Q: The target is a tail assembly chaperone from unclassified Caudoviricetes, possibly just one domain: MTENVALPANELTVTVTEDDIREGKKNSPLSCPIALAIRHSGPNVEHACVGREDVSVEWAPPTRASVRPRGEYRMPKEASEFIHRVDNGLAVEPFEFTMTLQPEVDEPVERIVDSILKIEAAKATKATGKGA

The starting design is an antibody Fv: VH: QVQLVESGGGLVQPGGSLRLSCAASGFTFRRHYMSWVRQAPGKGLEWVSAIFPRGRSTYYADSVKGRFTISRDNSKNTLYLQMNSLRAEDTAVYYCARIEPDYDDGRYFDVWGQGTLVTVSS VL: QSALTQPASVSGSPGQSITISCTGTSSNILGDYSVSWYQQHPGKAPKLMIYGDSNRPSGVSNRFSGSKSGNTASLTISGLQAGDEADYYCSSGGEDGYGLVFGTGTKVEIK

The two are predicted to dock like this:
């Protein structure tokens, strides 16, 4: 067991090699070229399940009694396009991309919406001379 | 206790629409793949749709593509199936199921709900 | 879209062993993907019996065993009991790898 992997990595840099392309399967969430590449992209990465826009990554647990760390990542557009080309038998080349760990709880839409609504209300108040 | 409870089934006319819900409890819903599986009366199991834990990647059986939409709201621990343009052949018990990956190249349905009946009839 | 092929029924006597086969198609080759097995009693939801070709989940009797060779998977039930009367389904990856497929189902009868 390794002592230094307790949590999913905040960023994961994935290098897709010629070997990954040759050995990867089409239409395979667990064995496509990107799934293979993820398994060798960081210490103790054991498995990846690759969707078109989502990736789940699982690491070796830090101890035998520990729960296996699992992280959910958003697939970047270029990696999604790569998968589309592989699945349709189109030519692809080695490349590198970075995935960022998604938070355990979705960012509150209300906070973003509140900011936008504040800006639009300020515009409307200025236009109408509204004060209350 | 891990539990899945479907609702929203009922009688609907051909061409109609229906939305199914599946309430999940007893596990960290946002970390799991989810699926809908259906079974027509007296028939076998048929996979319908699956969705990744964060809901961006979705997949459908050919028989429902373009008519059904799987979605999830992780803040409510709820899975959905929006069914449009319903046909008589869509008549079935619809099960909500949790998918686990088998990291030696597979996936399996480890938790099932009790099912909700959808009847498409004039 | 293609279902995996299973016999419609299999029967055995109490205490004996039976085997249910599940055969892949040209579109769903079982050698490429692991197989899972489900038991379904009438009016009930399916229950997972075997995953990863041969693994039993916690709480499933060791009378149930799974195997796979080439394009055929097998579920073996030893020491048949009345409670084993049910429908049994295999499942594996679909043609496009993101989809899933079930077998046609097998009714187990105790004579």
């Amino acid at each position: 067991m390794t002592e230094n992997v307790a949590l999913p990595a905040n960023e994961l840099t994935v290098t897709v090699t010629e070997d990954d392309i040759r050995e990867g399967k089409k239409n395979s969430p667990l064995s496509c070229p990107i799934a293979l590449a993820i398994r060798h992209s960081g210490p103790n990465v054991e498995h990846a399940c690759v969707g078109r826009e989502d990736v789940s990554v699982e690491w070796a647990p830090p101890t035998r009694a520990s729960v296996r760390p699992r992280g959910e990542y958003r697939m970047p557009k270029e990696a999604s396009e790569f998968i589309h080309r592989v699945d349709n038998g189109l030519a692809v080349e080695p490349f590198e991309f970075t995935m960022t760990l998604q938070p355990e709880v979705d960012e509150p839409v209300e906070r973003i919406v509140d900011s936008i609504l504040k800006i639009e209300a300020a515009k409307a108040t200025k236009a109408t001379g509204k004060g209350a | 206790q891990v539990q899945l409870v479907e609702s929203g089934g009922g009688l609907v006319q051909p061409g109609g629409s229906l939305r199914l819900s599946c309430a999940a409890s007893g596990f960290t819903f946002r970390r799991h793949y989810m699926s809908w599986v259906r079974q027509a009366p007296g028939k076998g199991l048929e996979w319908v749709s699956a969705i990744f834990p964060r809901g961006r990647s979705t997949y459908y059986a050919d028989s429902v593509k373009g008519r059904f939409t799987i979605s999830r709201d992780n803040s409510k621990n709820t899975l959905y199936l929006q069914m449009n343009s319903l046909r008589a052949e869509d008549t079935a018990v619809y099960y909500c199921a949790r998918i686990e990956p088998d990291y030696d190249d597979g996936r399996y349905f480890d938790v099932w709900g009790q099912g909700t009946l959808v009847t498409v009839s004039s | 879209q293609s279902a995996l092929t299973q016999p419609a029924s299999v029967s055995g006597s109490p205490g004996q062993s039976i085997t249910i086969s599940c055969t892949g198609t040209s579109s769903n080759i079982l050698g490429d993907y692991s197989v899972s097995w489900y038991q379904q009693h009438p009016g009930k939801a399916p229950k997972l019996m075997i995953y990863g070709d041969s693994n039993r989940p916690s709480g499933v009797s060791n009378r149930f065993s799974g195997s796979k060779s080439g394009n055929t998977a097998s579920l073996t039930i030893s020491g048949l009991q009345a409670g084993d009367e049910a429908d049994y389904y295999c499942s594996s990856g679909g043609e496009d790898g993101y989809g899933l497929v079930f077998g046609t189902g097998t009714k187990v009868e105790i004579k």

How does it sit?

A: All structures and binding effects here are inferred by computation, not observed. Numbering runs sequentially along each chain. Heavy-chain CDR-H2 lies across a target strand and turn, from C49 to D54, while CDR-H1 arginines pair with target E104. CDR-H3 reaches target K25, H47, E58 and R70, and light-chain CDR-L3 meets a target loop at N27 and P29.

Q: Heavy-chain R56 lies against target E53, D54 and the similarly charged R74, with a backbone hydrogen bond to D54. Does R56E bind less well than the start?

A: Yes, it is predicted to, so R56 stays. Glutamate keeps the backbone bond and forms a salt bridge with target R74, but repulsion from target E53 and D54 probably outweighs that gain.

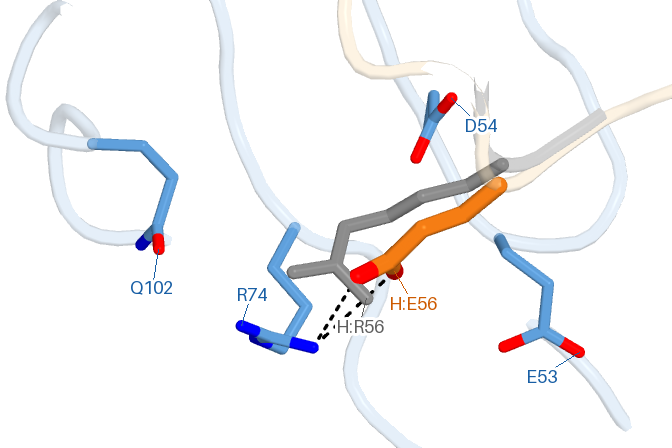
Heavy-chain R56E, old side chain gray and new orange, with target E53, D54, R74 and Q102 in blue. Only one of the repeated predictions is pictured each time, with dashes for its possible hydrogen bonds; the text follows the consensus of the predictions, so the two can differ.

Q: Light-chain D96, in CDR-L3, only grazes target N27. How does D96T change binding?

A: It boosts predicted binding, and this variant becomes the working design. Threonine makes no lasting contact; heavy-chain Y103 gains target L30, while light-chain Y98 loses target N27. These contacts do not clearly explain the improvement.

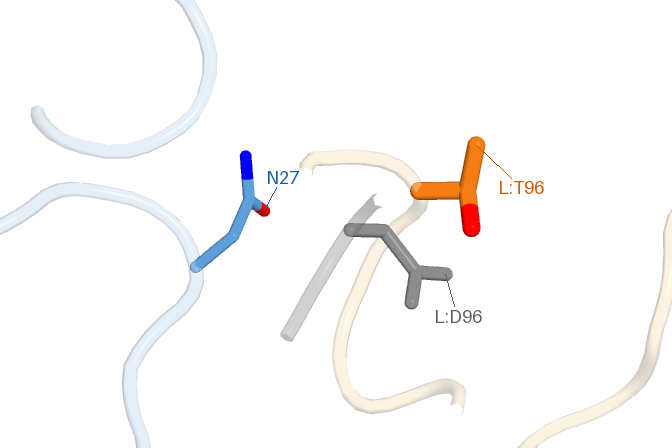
Light-chain D96T with target N27.

Q: In CDR-L1, the backbone of light-chain D32 hydrogen-bonds to target K25. Which binds more tightly, D32K or the working design?

A: The working design, by a wide predicted margin. The backbone bond survives, but the antibody shifts and heavy-chain Y103 leaves target L30 and E58. A positive charge near target K25 may be the cause.

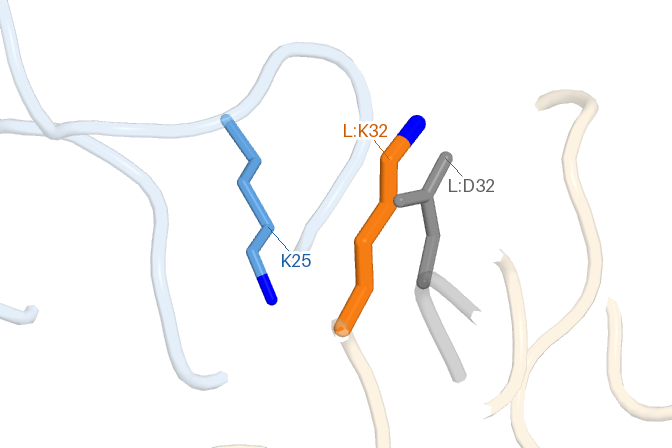
Light-chain D32K with target K25.

Q: Does light-chain D32V, replacing that same partner of target K25, leave binding unchanged?

A: No, computed binding goes down. Valine only brushes target K25, without the backbone bond. Removing a negative charge near that lysine probably costs some attraction too.

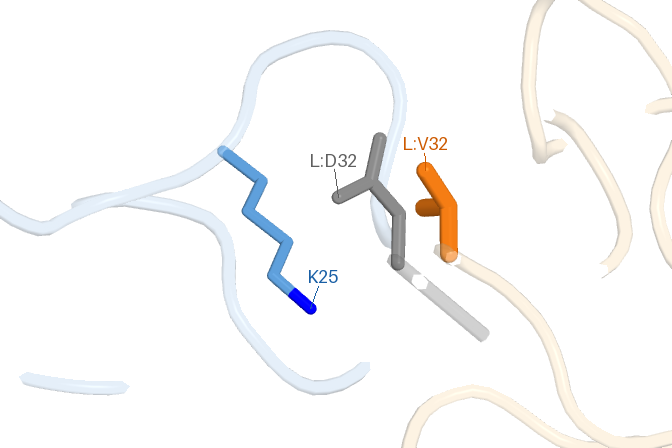
Light-chain D32V beside target K25.

Q: With light-chain D32W at that spot by target K25, does the antibody become less sticky?

A: Yes, it is modelled as less sticky. Tryptophan rests against target K25 but loses the hydrogen bond. Charge plausibly explains the series, since neutral replacements hurt and a positive one hurts more. Aspartate stays.

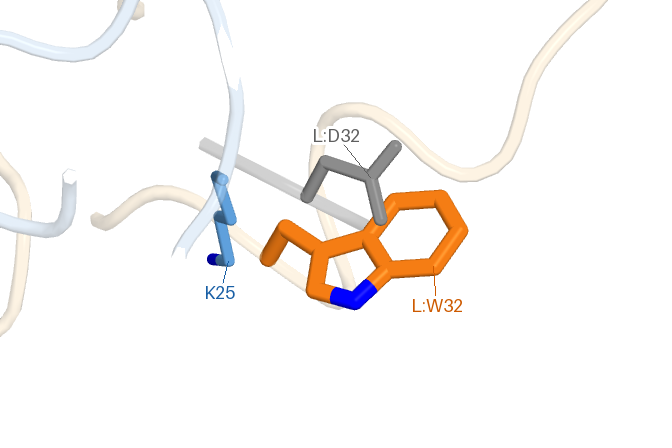
Light-chain D32W beside target K25.

Q: In the working design, heavy-chain R56 touches target D54 and R74, holding D54 by a salt bridge and a backbone bond. Does R56W bind less well?

A: Yes, predicted binding weakens. Tryptophan keeps the backbone bond and covers target E53, D54, R74 and Q102, but the salt bridge goes, as does heavy-chain R30's hydrogen bond to target E104. Both substitutions here suggest that a positive charge suits this acidic turn.

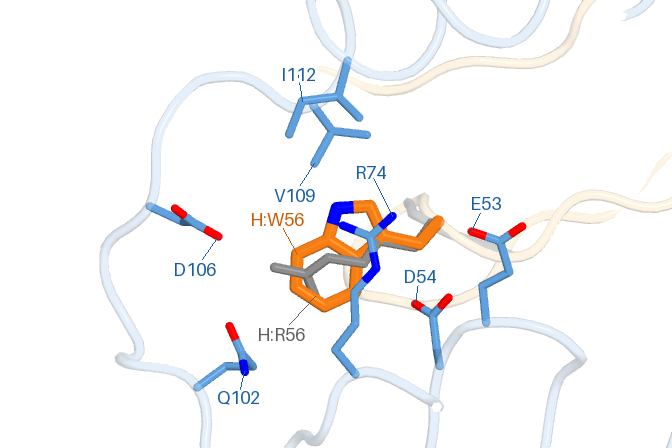
Heavy-chain R56W, the old binder laid onto the new pose, with target residues including E53, D54, R74 and Q102.

Q: Heavy-chain G106, in CDR-H3, just skims target L30. What does G106V do to binding?

A: It erodes predicted binding and is dropped. Valine finds no stable partner. The contacts offer little explanation, though the loop may need glycine's flexibility.

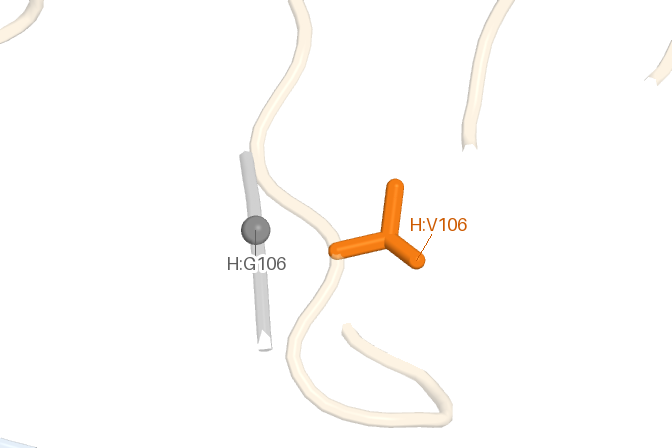
Heavy-chain G106V, the old binder laid onto the new pose, with no target residue near enough to draw.

Q: Heavy-chain Y59, in CDR-H2, hydrogen-bonds to the backbone of target R52. Which holds more tightly, Y59E or the working design?

A: The working design is expected to. Glutamate loses that bond and merely grazes target P29, while heavy-chain S57 loses a hydrogen bond to target D54. New CDR-H3 contacts apparently cannot compensate for a looser hold on the turn.

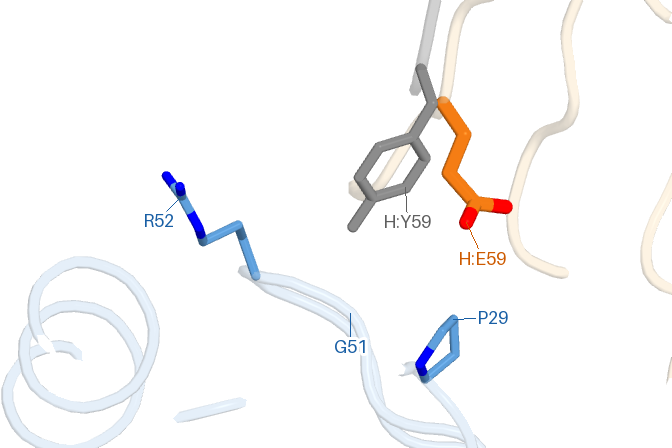
Heavy-chain Y59E with target P29, G51 and R52.

Q: The next step returns to the glycine skimming target L30. Does heavy-chain G106Y leave binding unchanged?

A: No, predicted binding falls sharply. Tyrosine hardly touches target L30 either, and the antibody shifts: heavy-chain Y103 loses target L30 and H47, and heavy-chain R31 its bond to target R70. Together with valine, this suggests little tolerance for bulk, and glycine stays.

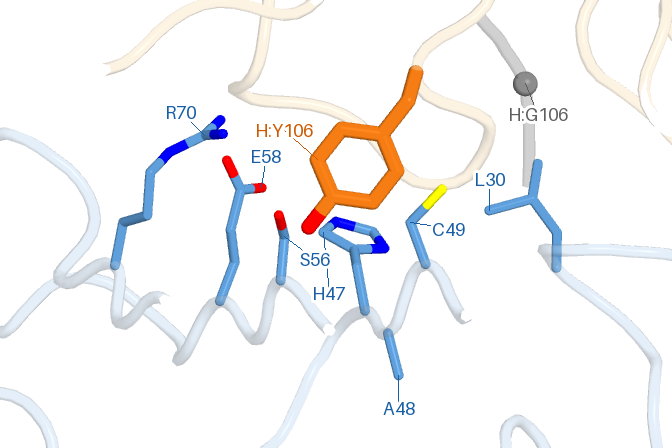
Heavy-chain G106Y, the old binder laid onto the new pose, with target residues including L30, H47, C49 and R70.

Q: Light-chain Y98 rests on target P29. Does Y98N make the antibody less sticky?

A: Yes, in the predictions, so tyrosine remains. Asparagine keeps no steady hold on the target, probably because it lacks the broad aromatic face that suits a proline ring.

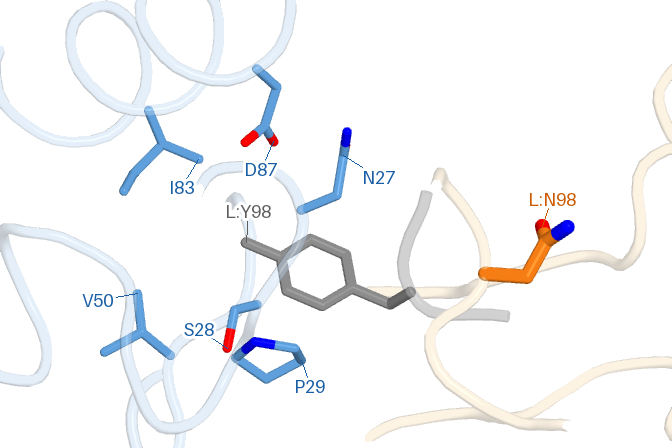
Light-chain Y98N with target residues including N27, S28, P29 and V50.

Q: Heavy-chain Y59I replaces the tyrosine bonded to target R52's backbone. Does it bind less well than the working design?

A: Yes, far less well as modelled. Isoleucine makes no lasting contact, and heavy-chain S57 again loses a bond to target D54. Tyrosine is kept; its reach and hydroxyl likely supply what both replacements lack.

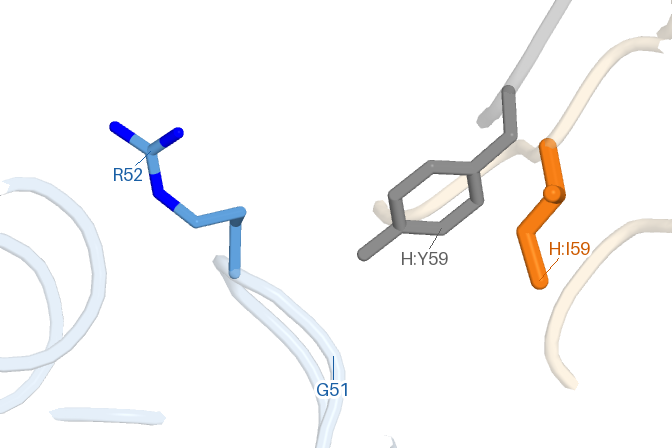
Heavy-chain Y59I with target G51 and R52.

Q: Heavy-chain R107, in CDR-H3, makes only glancing contact with target P29. How does R107F affect binding?

A: It improves computed binding and joins the working design. Phenylalanine settles against target P29, L30 and C49, and light-chain Y98 regains target N27. This nonpolar patch probably suits a ring better than a charged group.

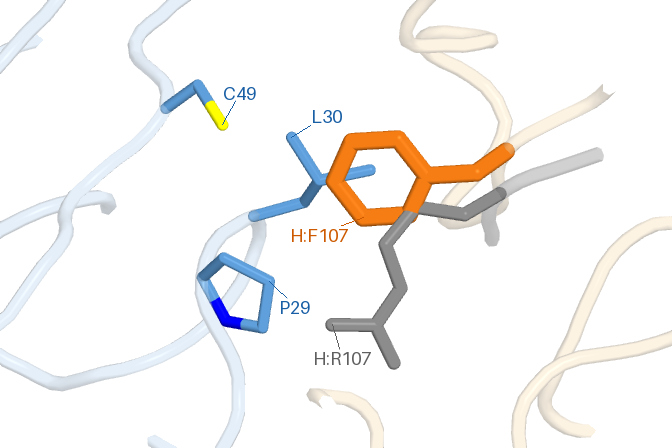
Heavy-chain R107F with target P29, L30 and C49.

Q: Nearby, heavy-chain D105 forms a salt bridge with target K25 and a hydrogen bond with target S31. Which binds more tightly, D105E or the working design?

A: D105E is predicted to, and it is carried forward. Glutamate gives up the salt bridge but hydrogen-bonds to target S28 as well as S31. Its extra length may place the carboxylate better against this loop.

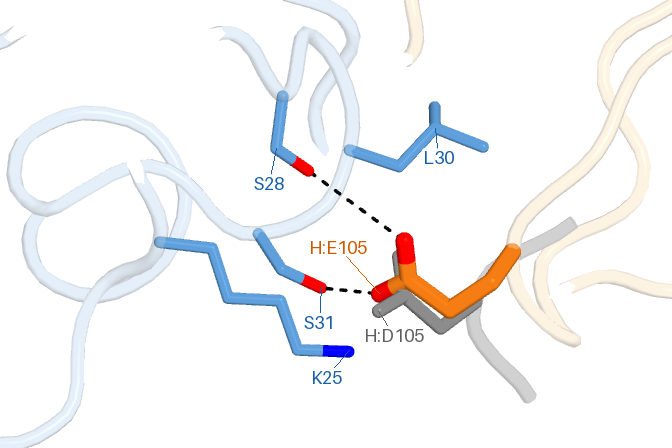
Heavy-chain D105E with target K25, S28, L30 and S31.

Q: Heavy-chain F52, in CDR-H2, lies over target C49, V50, G51 and D54. Is binding unchanged with F52V?

A: No, predicted binding drops steeply, so phenylalanine stays. No reliable pose emerges, leaving the new contacts unknown. Valine is presumably too small to cover that stretch.

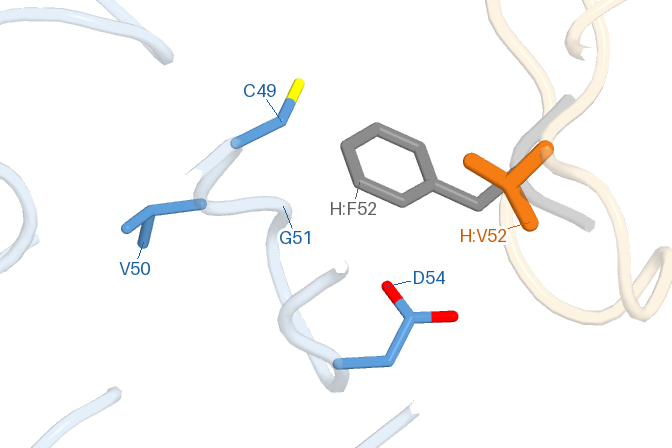
Heavy-chain F52V with target C49, V50, G51 and D54.

Q: Heavy-chain Y103, in CDR-H3, leans on target L30, H47 and E58. Does Y103I make the antibody less sticky?

A: Yes, it is computed to be less sticky, and is set aside. Isoleucine only brushes target H47, and heavy-chain F107 loses target L30. The tyrosine may both span this surface and support its neighbor.

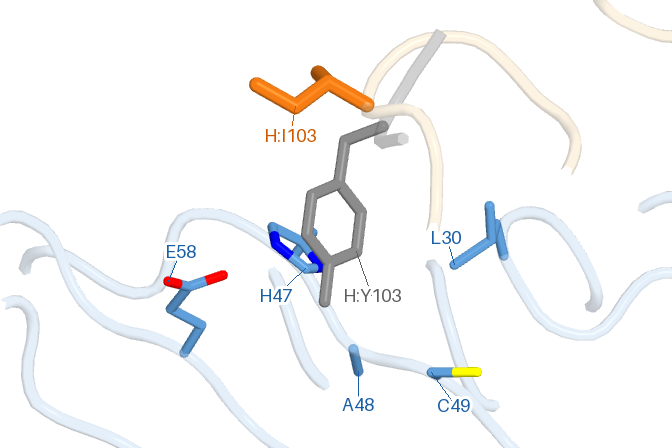
Heavy-chain Y103I with target L30, H47, A48, C49 and E58.

Q: Which design is best overall?

A: The one combining light-chain D96T with heavy-chain D105E/R107F. It is predicted to bind far better than the start, with a confidently modelled interface: VH: QVQLVESGGGLVQPGGSLRLSCAASGFTFRRHYMSWVRQAPGKGLEWVSAIFPRGRSTYYADSVKGRFTISRDNSKNTLYLQMNSLRAEDTAVYYCARIEPDYDEGFYFDVWGQGTLVTVSS VL: QSALTQPASVSGSPGQSITISCTGTSSNILGDYSVSWYQQHPGKAPKLMIYGDSNRPSGVSNRFSGSKSGNTASLTISGLQAGDEADYYCSSGGETGYGLVFGTGTKVEIK

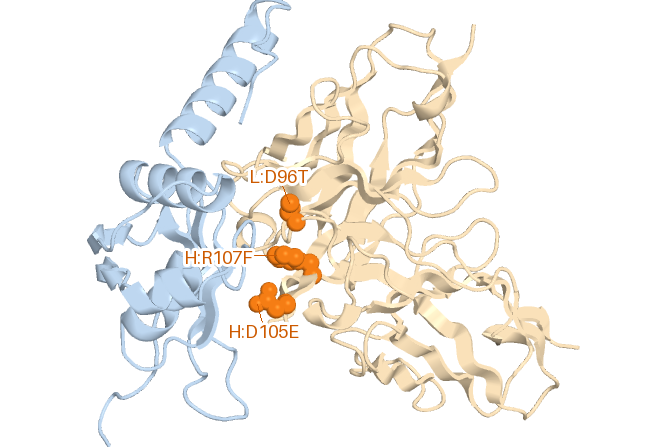
The final complex, target pale blue and binder pale orange, with side chains that differ from the start as orange spheres.

Q: What does this target want from a binder?

A: The predictions favor aromatic rings around target P29, L30 and the H47 to V50 strand, supplied by heavy-chain F52, Y103 and F107 and light-chain Y98. At the target's R52 to D54 turn, they favor positive heavy-chain R56 and hydrogen-bonding Y59. Along the target's K25 to S31 loop, they prefer the longer acid at heavy-chain 105, aspartate at light-chain 32, and threonine over aspartate at light-chain 96. Heavy-chain R30, R31, Y33, P53, R54 and S57 also make contacts, but no step tests them.

The predictions argue against trading those rings for smaller side chains, adding bulk at heavy-chain G106, or placing a positive charge at light-chain 32 or a negative one at heavy-chain 56.